# Side-chain substitutions in a minibinder against reactive intermediate/imine deaminase

The target was a reactive intermediate/imine deaminase, from a family of enzymes that clear reactive enamines and imines. The binder was a helical miniprotein of 73 residues.

Target sequence: MSKIGISPPGTKTYAPYTPAVVVGNHVWLSGQINIDAGDDIVSQTKGTLEKIDALLADAGTSKHDLVFVQVLLKTMDFYAPMNEVYGAWLEGVEVKPTRAAFAVDALPADALVEIVVQAVKSD

Starting binder: SNLSFSEKMDKFLSFMEDVAKARGKAAYIGDEEYMRKLFKQMFGGTEFSEEDEAEFKRRLKEAAERLRKKYGQ

Structure prediction before any mutation:
Amino acid sequence: MSKIGISPPGTKTYAPYTPAVVVGNHVWLSGQINIDAGDDIVSQTKGTLEKIDALLADAGTSKHDLVFVQVLLKTMDFYAPMNEVYGAWLEGVEVKPTRAAFAVDALPADALVEIVVQAVKSD
Amino acid sequence: SNLSFSEKMDKFLSFMEDVAKARGKAAYIGDEEYMRKLFKQMFGGTEFSEEDEAEFKRRLKEAAERLRKKYGQ
Repeated sequence: MSKIGISPPGTKTYAPYTPAVVVGNHVWLSGQINIDAGDDIVSQTKGTLEKIDALLADAGTSKHDLVFVQVLLKTMDFYAPMNEVYGAWLEGVEVKPTRAAFAVDALPADALVEIVVQAVKSD
Repeated sequence: SNLSFSEKMDKFLSFMEDVAKARGKAAYIGDEEYMRKLFKQMFGGTEFSEEDEAEFKRRLKEAAERLRKKYGQ
């Protein structure tokens, strides 16, 4: 199977990673953060999910094809407000992805949340 | 499998249609450098014959025009 790197023109990466990789019908996204969306967990979760929507589309898929989501939080105090935004984001998705959510010591750029997803494209 | 260049182009452009559909616009299909990079990744770093290079450029231009008309710029 060929490995395809999705890094659309105008995309900047500040570390050695590829925004998304496609192998067959499997799509792998690098962890996404969005500190520019705001300084609170609700704004950063919403902005991060918007970046994920865009990157999935660049790989030819959407949140409807998600199979796994990992939510990395600066503190578990953010779990409930993150979960509210996340739940709203998945409205209309018939089979929601599997998920892990947990707190970490630190995230890049002092982000409050980082989200890692995988999708499997439908034929 | 032993796909012809034209068959590889068919599969490649099908993938680009999926991208345009998912984005709701033609996206970057007109960016020849990016498209060549993706094509070589999908099918291996295959050297293009002169005839294959002409087909690649022609079909990419035709697809970009079609997708822009169908989904917008």

The site combined the target's N-terminal stretch, Ser2 to Pro9, with the end of a helix around Ala57, Asp58 and Ala59 and the loop after it. The binder faced it with helix 1, helix 2 and their connecting loop. Nothing was measured in the lab: all structures and binding outcomes here were computational predictions.

## F15Y

Phe15, on binder helix 1, rested against target Ala59. Once F15Y was introduced, the predicted interaction weakened. The mutant had no reliable pose to inspect, but the added hydroxyl may have been hard to accommodate beside a nonpolar methyl group.

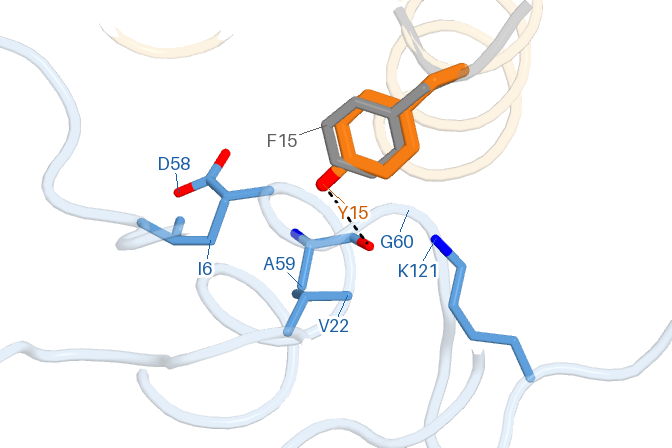
F15Y near target Ile6, Asp58, Ala59 and Gly60, with the old side chain gray, the new one orange and target residues blue. Dashes in these pictures mark polar contacts in a single prediction; the description keeps to bonds found in a majority of the models.

## V19H

Val19, one turn along helix 1, packed against target Asp58. Grafting V19H onto the starting design greatly loosened its predicted grip. No dependable pose emerged. My guess is that the imidazole ring needed more room than the compact valine had occupied.

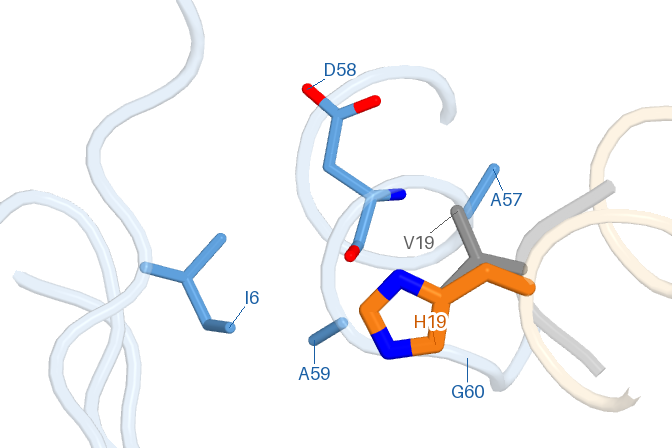
V19H with target Ala57, Asp58, Ala59 and Gly60.

## M42S

Met42, on binder helix 2, packed on target Ile4 and hydrogen-bonded through its own backbone to target Ser2. M42S likely made this a much looser binder. Its placement was uncertain, but serine probably offered too little nonpolar surface to cover the isoleucine.

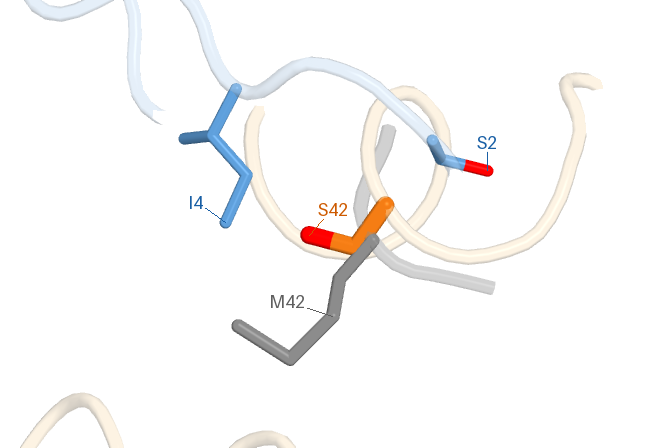
M42S beside target Ser2 and Ile4.

## M42W

This mutant put tryptophan in place of the same methionine over target Ile4. Honestly, M42W looked like a step backward in the predictions, though a smaller one than serine. Again the pose was unreliable. The indole supplied nonpolar surface, but perhaps could not adapt to Ile4 as a flexible methionine could.

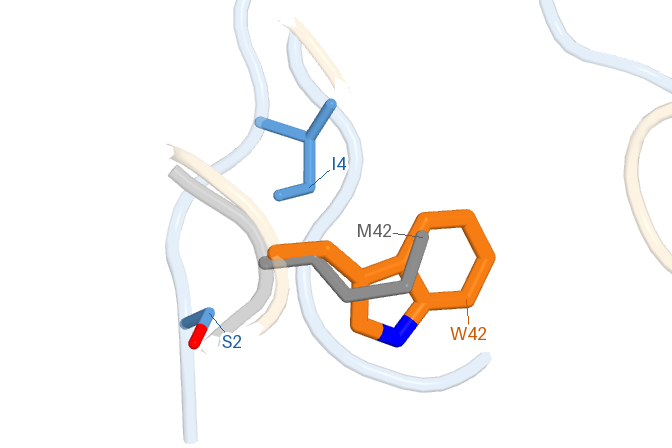
M42W beside target Ser2 and Ile4.

## A22Y

Ala22, on binder helix 1, touched only target Ala57. With A22Y in place, predicted binding rose sharply. Tyr22 kept that contact and reached across target Gly60, Thr61 and Ser62, while binder Asp18 also settled against Gly60. Glycine leaves the backbone exposed, so this loop plausibly suited a broad, flat ring. A22Y was carried forward in the best design so far.

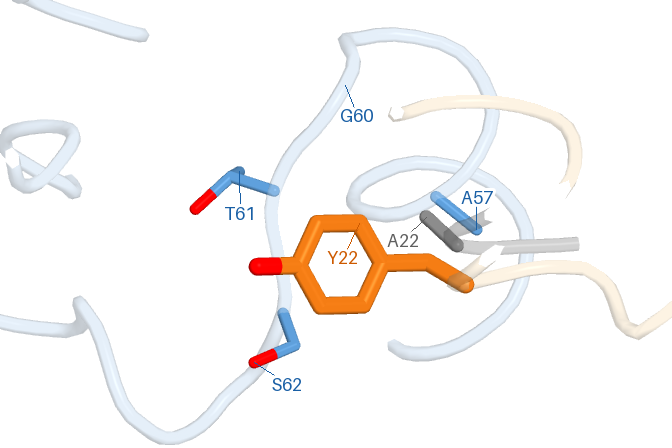
A22Y with target Ala57, Gly60, Thr61 and Ser62.

## L67F

Leu67, on binder helix 3, had no lasting contact with the target. Once L67F was introduced, the predicted interaction persisted essentially unaltered. Phe67 also stayed clear of the target. Elsewhere, binder Tyr28 gained a hydrogen bond to target Asp58, while binder Asp31 left target Pro9 and binder Tyr34 lost its hydrogen bond to target Ser7. Those shifts may have offset each other, and the substitution was not kept.

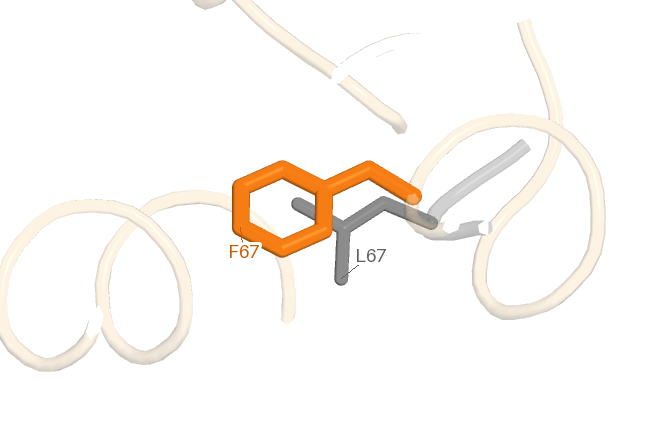
L67F, with no target residue close enough to be drawn.

## Y28N

Tyr28, in the binder's loop, spanned both parts of the site by packing on target Pro8, Pro9 and Asp58. Grafting Y28N onto the best design so far severely loosened its modelled grip, and no trustworthy pose remained. Aromatic rings stack well on prolines, and a short amide probably could not replace that surface.

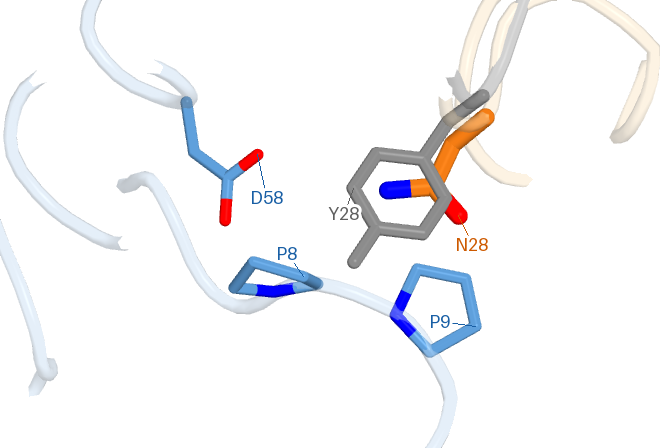
Y28N with target Pro8, Pro9 and Asp58.

## Q41D

Gln41, on binder helix 2, packed on target Ile4 and hydrogen-bonded to the backbone of target Gly5, while its own backbone bonded to target Ser2. Q41D likely made this a tighter binder. Asp41 kept the Ile4 and Gly5 contacts and lost the Ser2 bond, and binder Lys37 gained a hydrogen bond to the Gly5 backbone. The carboxylate, one helical turn from that lysine, may have helped orient it. Q41D joined A22Y in the best design so far.

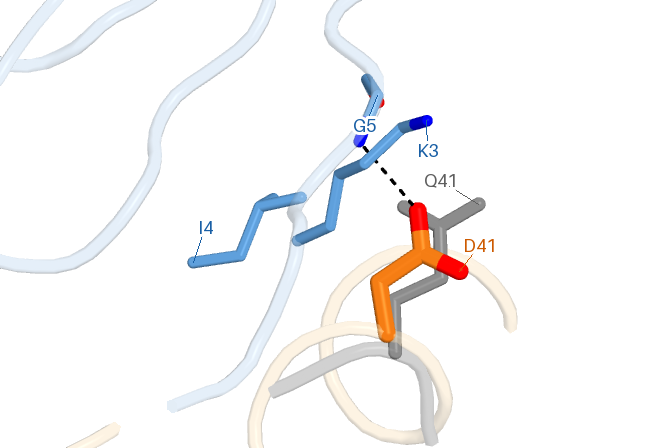
Q41D with target Lys3, Ile4 and Gly5.

## F15L

Here leucine replaced the binder's Phe15, which still sat on target Ala59. Honestly, the F15L mutant looked like a big step backward in predicted binding. Leu15 only grazed target Ala59, Gly60 and Lys121. Being hydrophobic was apparently not enough without the reach and flat face of the ring.

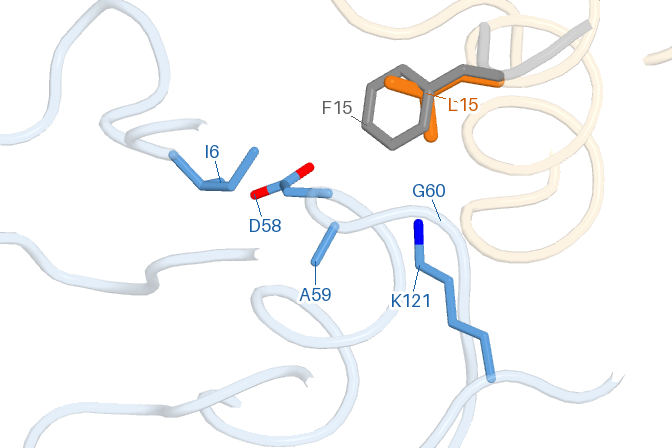
F15L among target Ile6, Asp58, Ala59, Gly60 and Lys121.

## F15H

Histidine was next to replace the phenyl ring over target Ala59. With F15H in place, predicted binding fell, though less than with leucine. His15 merely brushed target Asp58, Ala59, Gly60 and Lys121. Taken with tyrosine and leucine, this suggested that the position needed both an aromatic shape and a nonpolar character.

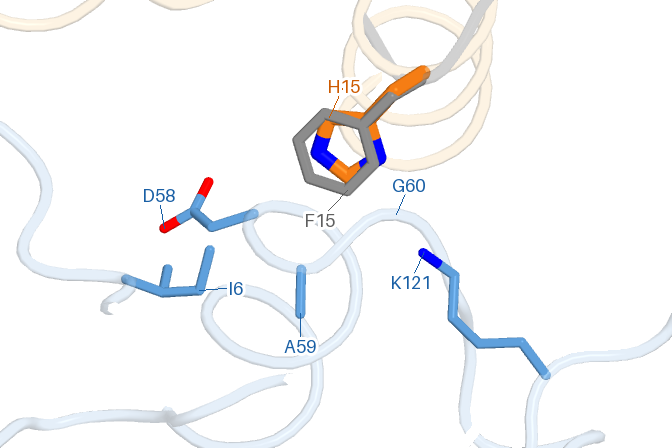
F15H among target Ile6, Asp58, Ala59, Gly60 and Lys121.

## Y22S

The binder's Tyr22 lay across target Ala57, Gly60, Thr61 and Ser62. Once Y22S was introduced, the modelled interaction weakened. Ser22 still touched Ala57 and Gly60 and formed hydrogen bonds to the backbone of Gly60 and Thr61, but the packing on Thr61 and Ser62 disappeared, as did binder Asp18's contact with Gly60. Covering this loop seemed to be worth more than hydrogen bonding to it, perhaps because water could already supply such bonds.

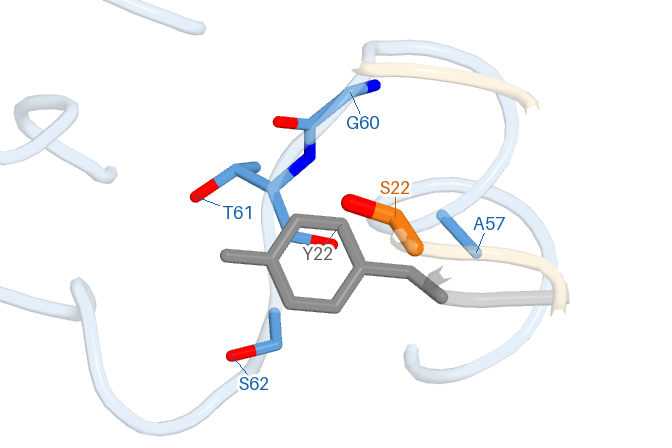
Y22S with target Ala57, Gly60, Thr61 and Ser62.

## Y28H

This substitution put a smaller aromatic ring at binder position 28, where tyrosine packed on target Pro8, Pro9 and Asp58. Grafting Y28H onto the best design so far loosened its predicted grip a great deal. Yet His28 still packed on both prolines and hydrogen-bonded to Asp58, so the contacts did not explain a loss that large. The smaller, more polar ring may have covered the prolines less well.

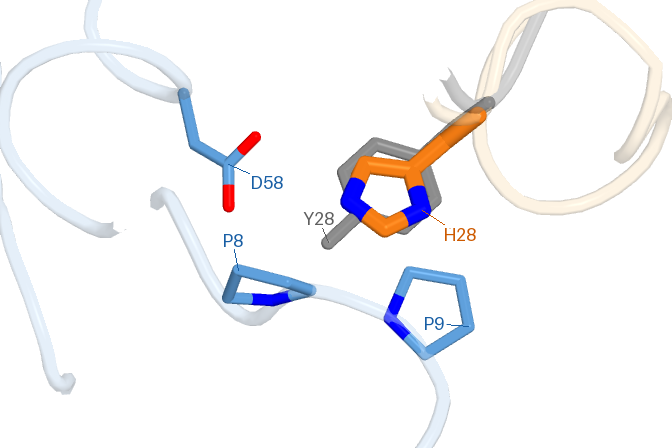
Y28H with target Pro8, Pro9 and Asp58.

## V19S

Serine replaced the binder's Val19, which leaned on target Asp58. V19S likely made this a looser binder. Ser19 hydrogen-bonded to the backbone of target Ala57, but neither it nor binder Tyr28 packed on Asp58 any longer. As at position 22, a new hydrogen bond apparently could not pay for lost packing.

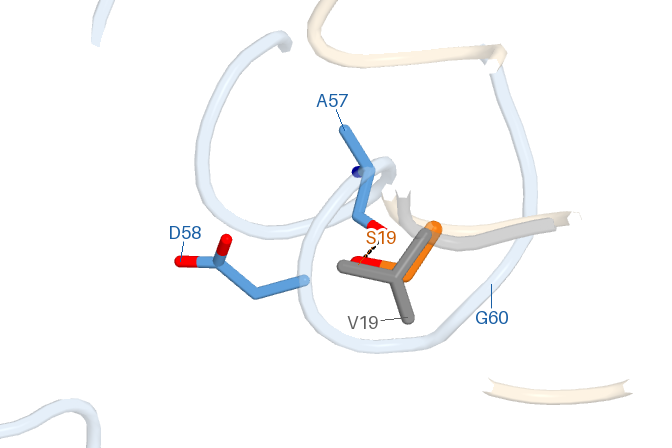
V19S with target Ala57, Asp58 and Gly60.

## M42I

Isoleucine took the place of the binder's Met42, which packed on target Ile4 and made a backbone hydrogen bond to target Ser2. Honestly, the M42I mutant looked like a major setback in the modelling. Ile42 still touched Ile4, and binder Arg23 picked up target Ala54, but the Ser2 bond was gone. Branching close to the backbone may have disturbed that bond. With serine and tryptophan also behind, methionine's long, unbranched chain seemed to matter.

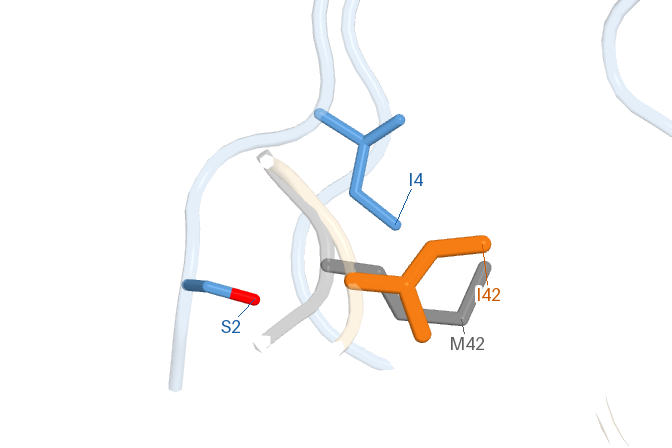
M42I beside target Ser2 and Ile4.

## L38K

Leu38, on binder helix 2, made only glancing contact with target Ile4, Gly5 and Ile6. With L38K in place, predicted binding fell steeply. Lys38 hydrogen-bonded to the Gly5 backbone, but other binder residues let go: Tyr28 of target Pro8, Asp31 of target Pro9, and Tyr34 of its hydrogen bond to target Ser7. A charge beside the isoleucines probably upset the seating of this whole stretch, so the leucine mattered more than its light contacts implied.

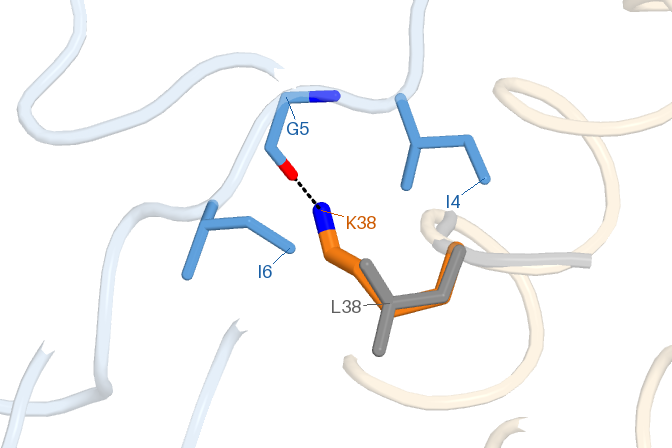
L38K along target Ile4, Gly5 and Ile6.

## V19Y

This mutant placed tyrosine where the binder's Val19 met target Asp58. Once V19Y was introduced, the predicted interaction weakened drastically, and the binder could not be placed with confidence. Both rings tried here cost more than serine did, which pointed to a tight space that tolerated underfilling better than crowding.

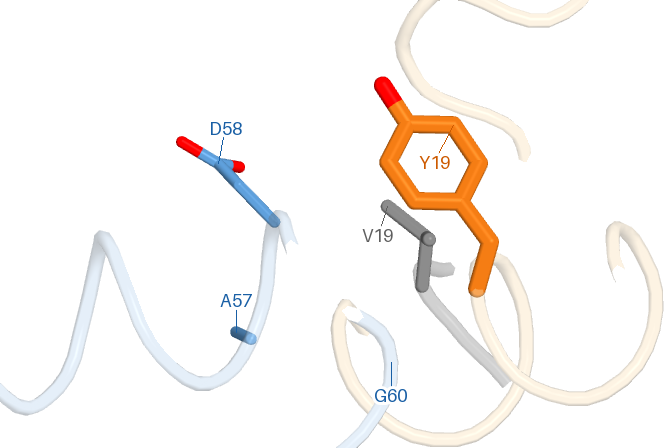
V19Y with target Ala57, Asp58 and Gly60.

## Y28S

Serine replaced the binder tyrosine that bridged target Pro8, Pro9 and Asp58. Grafting Y28S onto the best design so far greatly loosened its computed grip. Ser28 held no consistent contact with the target and was presumably too short to reach. Like asparagine and histidine, it argued for a large ring here.

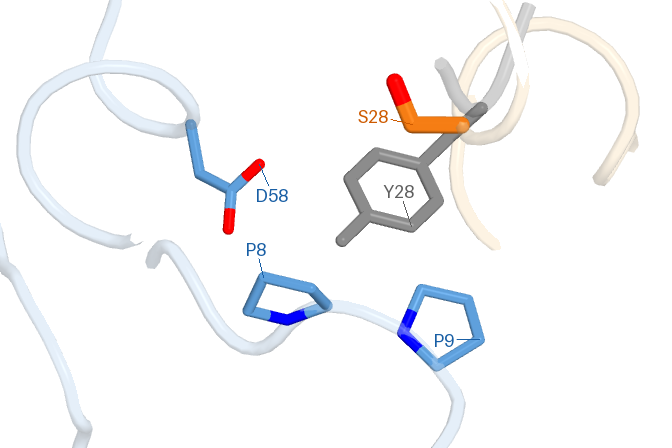
Y28S with target Pro8, Pro9 and Asp58.

## Y34H

Tyr34, on binder helix 2, packed along target Ser7, Pro8 and Pro9 and hydrogen-bonded to the Ser7 backbone. Y34H likely made this a far looser binder. There was no credible pose, but the shorter histidine may have been unable to reach that backbone while also covering the prolines.

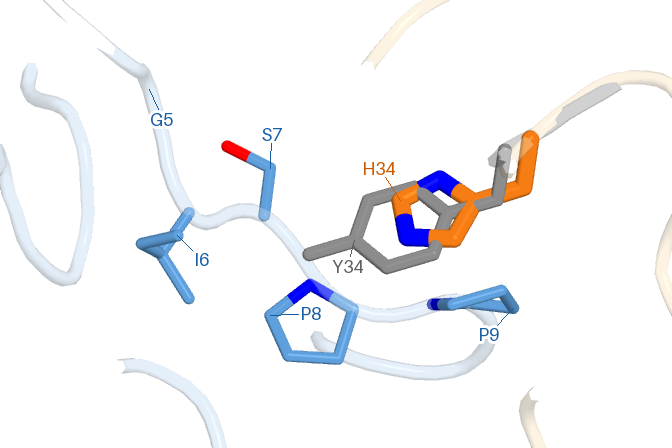
Y34H laid onto the earlier design's pose, with target Gly5, Ile6, Ser7, Pro8 and Pro9.

## The A22Y/Q41D design

The best design overall was A22Y/Q41D. It had a confidently modelled interface and was predicted to bind much better than the starting binder, with A22Y providing the larger step.

Final binder: SNLSFSEKMDKFLSFMEDVAKYRGKAAYIGDEEYMRKLFKDMFGGTEFSEEDEAEFKRRLKEAAERLRKKYGQ

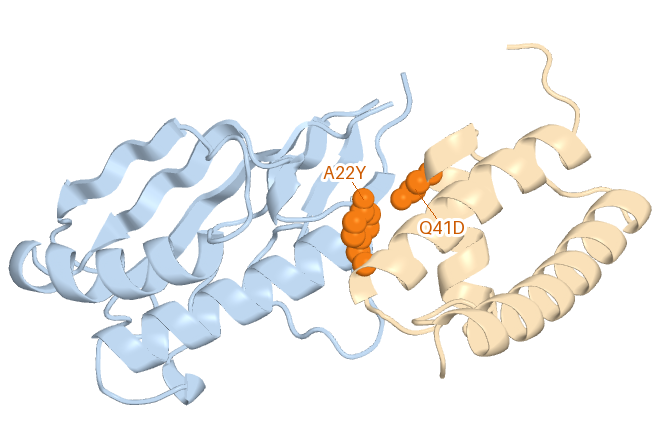
The whole final complex, with the target pale blue, the binder pale orange and the A22Y/Q41D side chains as orange spheres.

## What this target wanted from a binder

At the target's helix end, the predictions favored close packing: binder Phe15 on Ala59, compact Val19 on Asp58, and the broad ring of Tyr22 across Ala57 and the Gly60 to Ser62 loop. Binder Arg23 added a salt bridge to target Asp58, although it was never varied.

Along the target's N-terminal stretch, they favored binder tyrosines at 28 and 34 against Pro8 and Pro9, an uncharged leucine at 38, and a flexible methionine at 42 over Ile4. Aspartate was preferred to glutamine at 41, where it and binder Lys37 both engaged the target's Gly5 backbone.

The things to avoid, by these predictions, were rings at 19, a positive charge at 38, smaller or more polar replacements for the interface aromatics, and short, branched or bulky side chains at 42. Mutants that traded packing for a new hydrogen bond repeatedly came out behind, while the largest predicted gain came from extending a small side chain over neighboring target surface.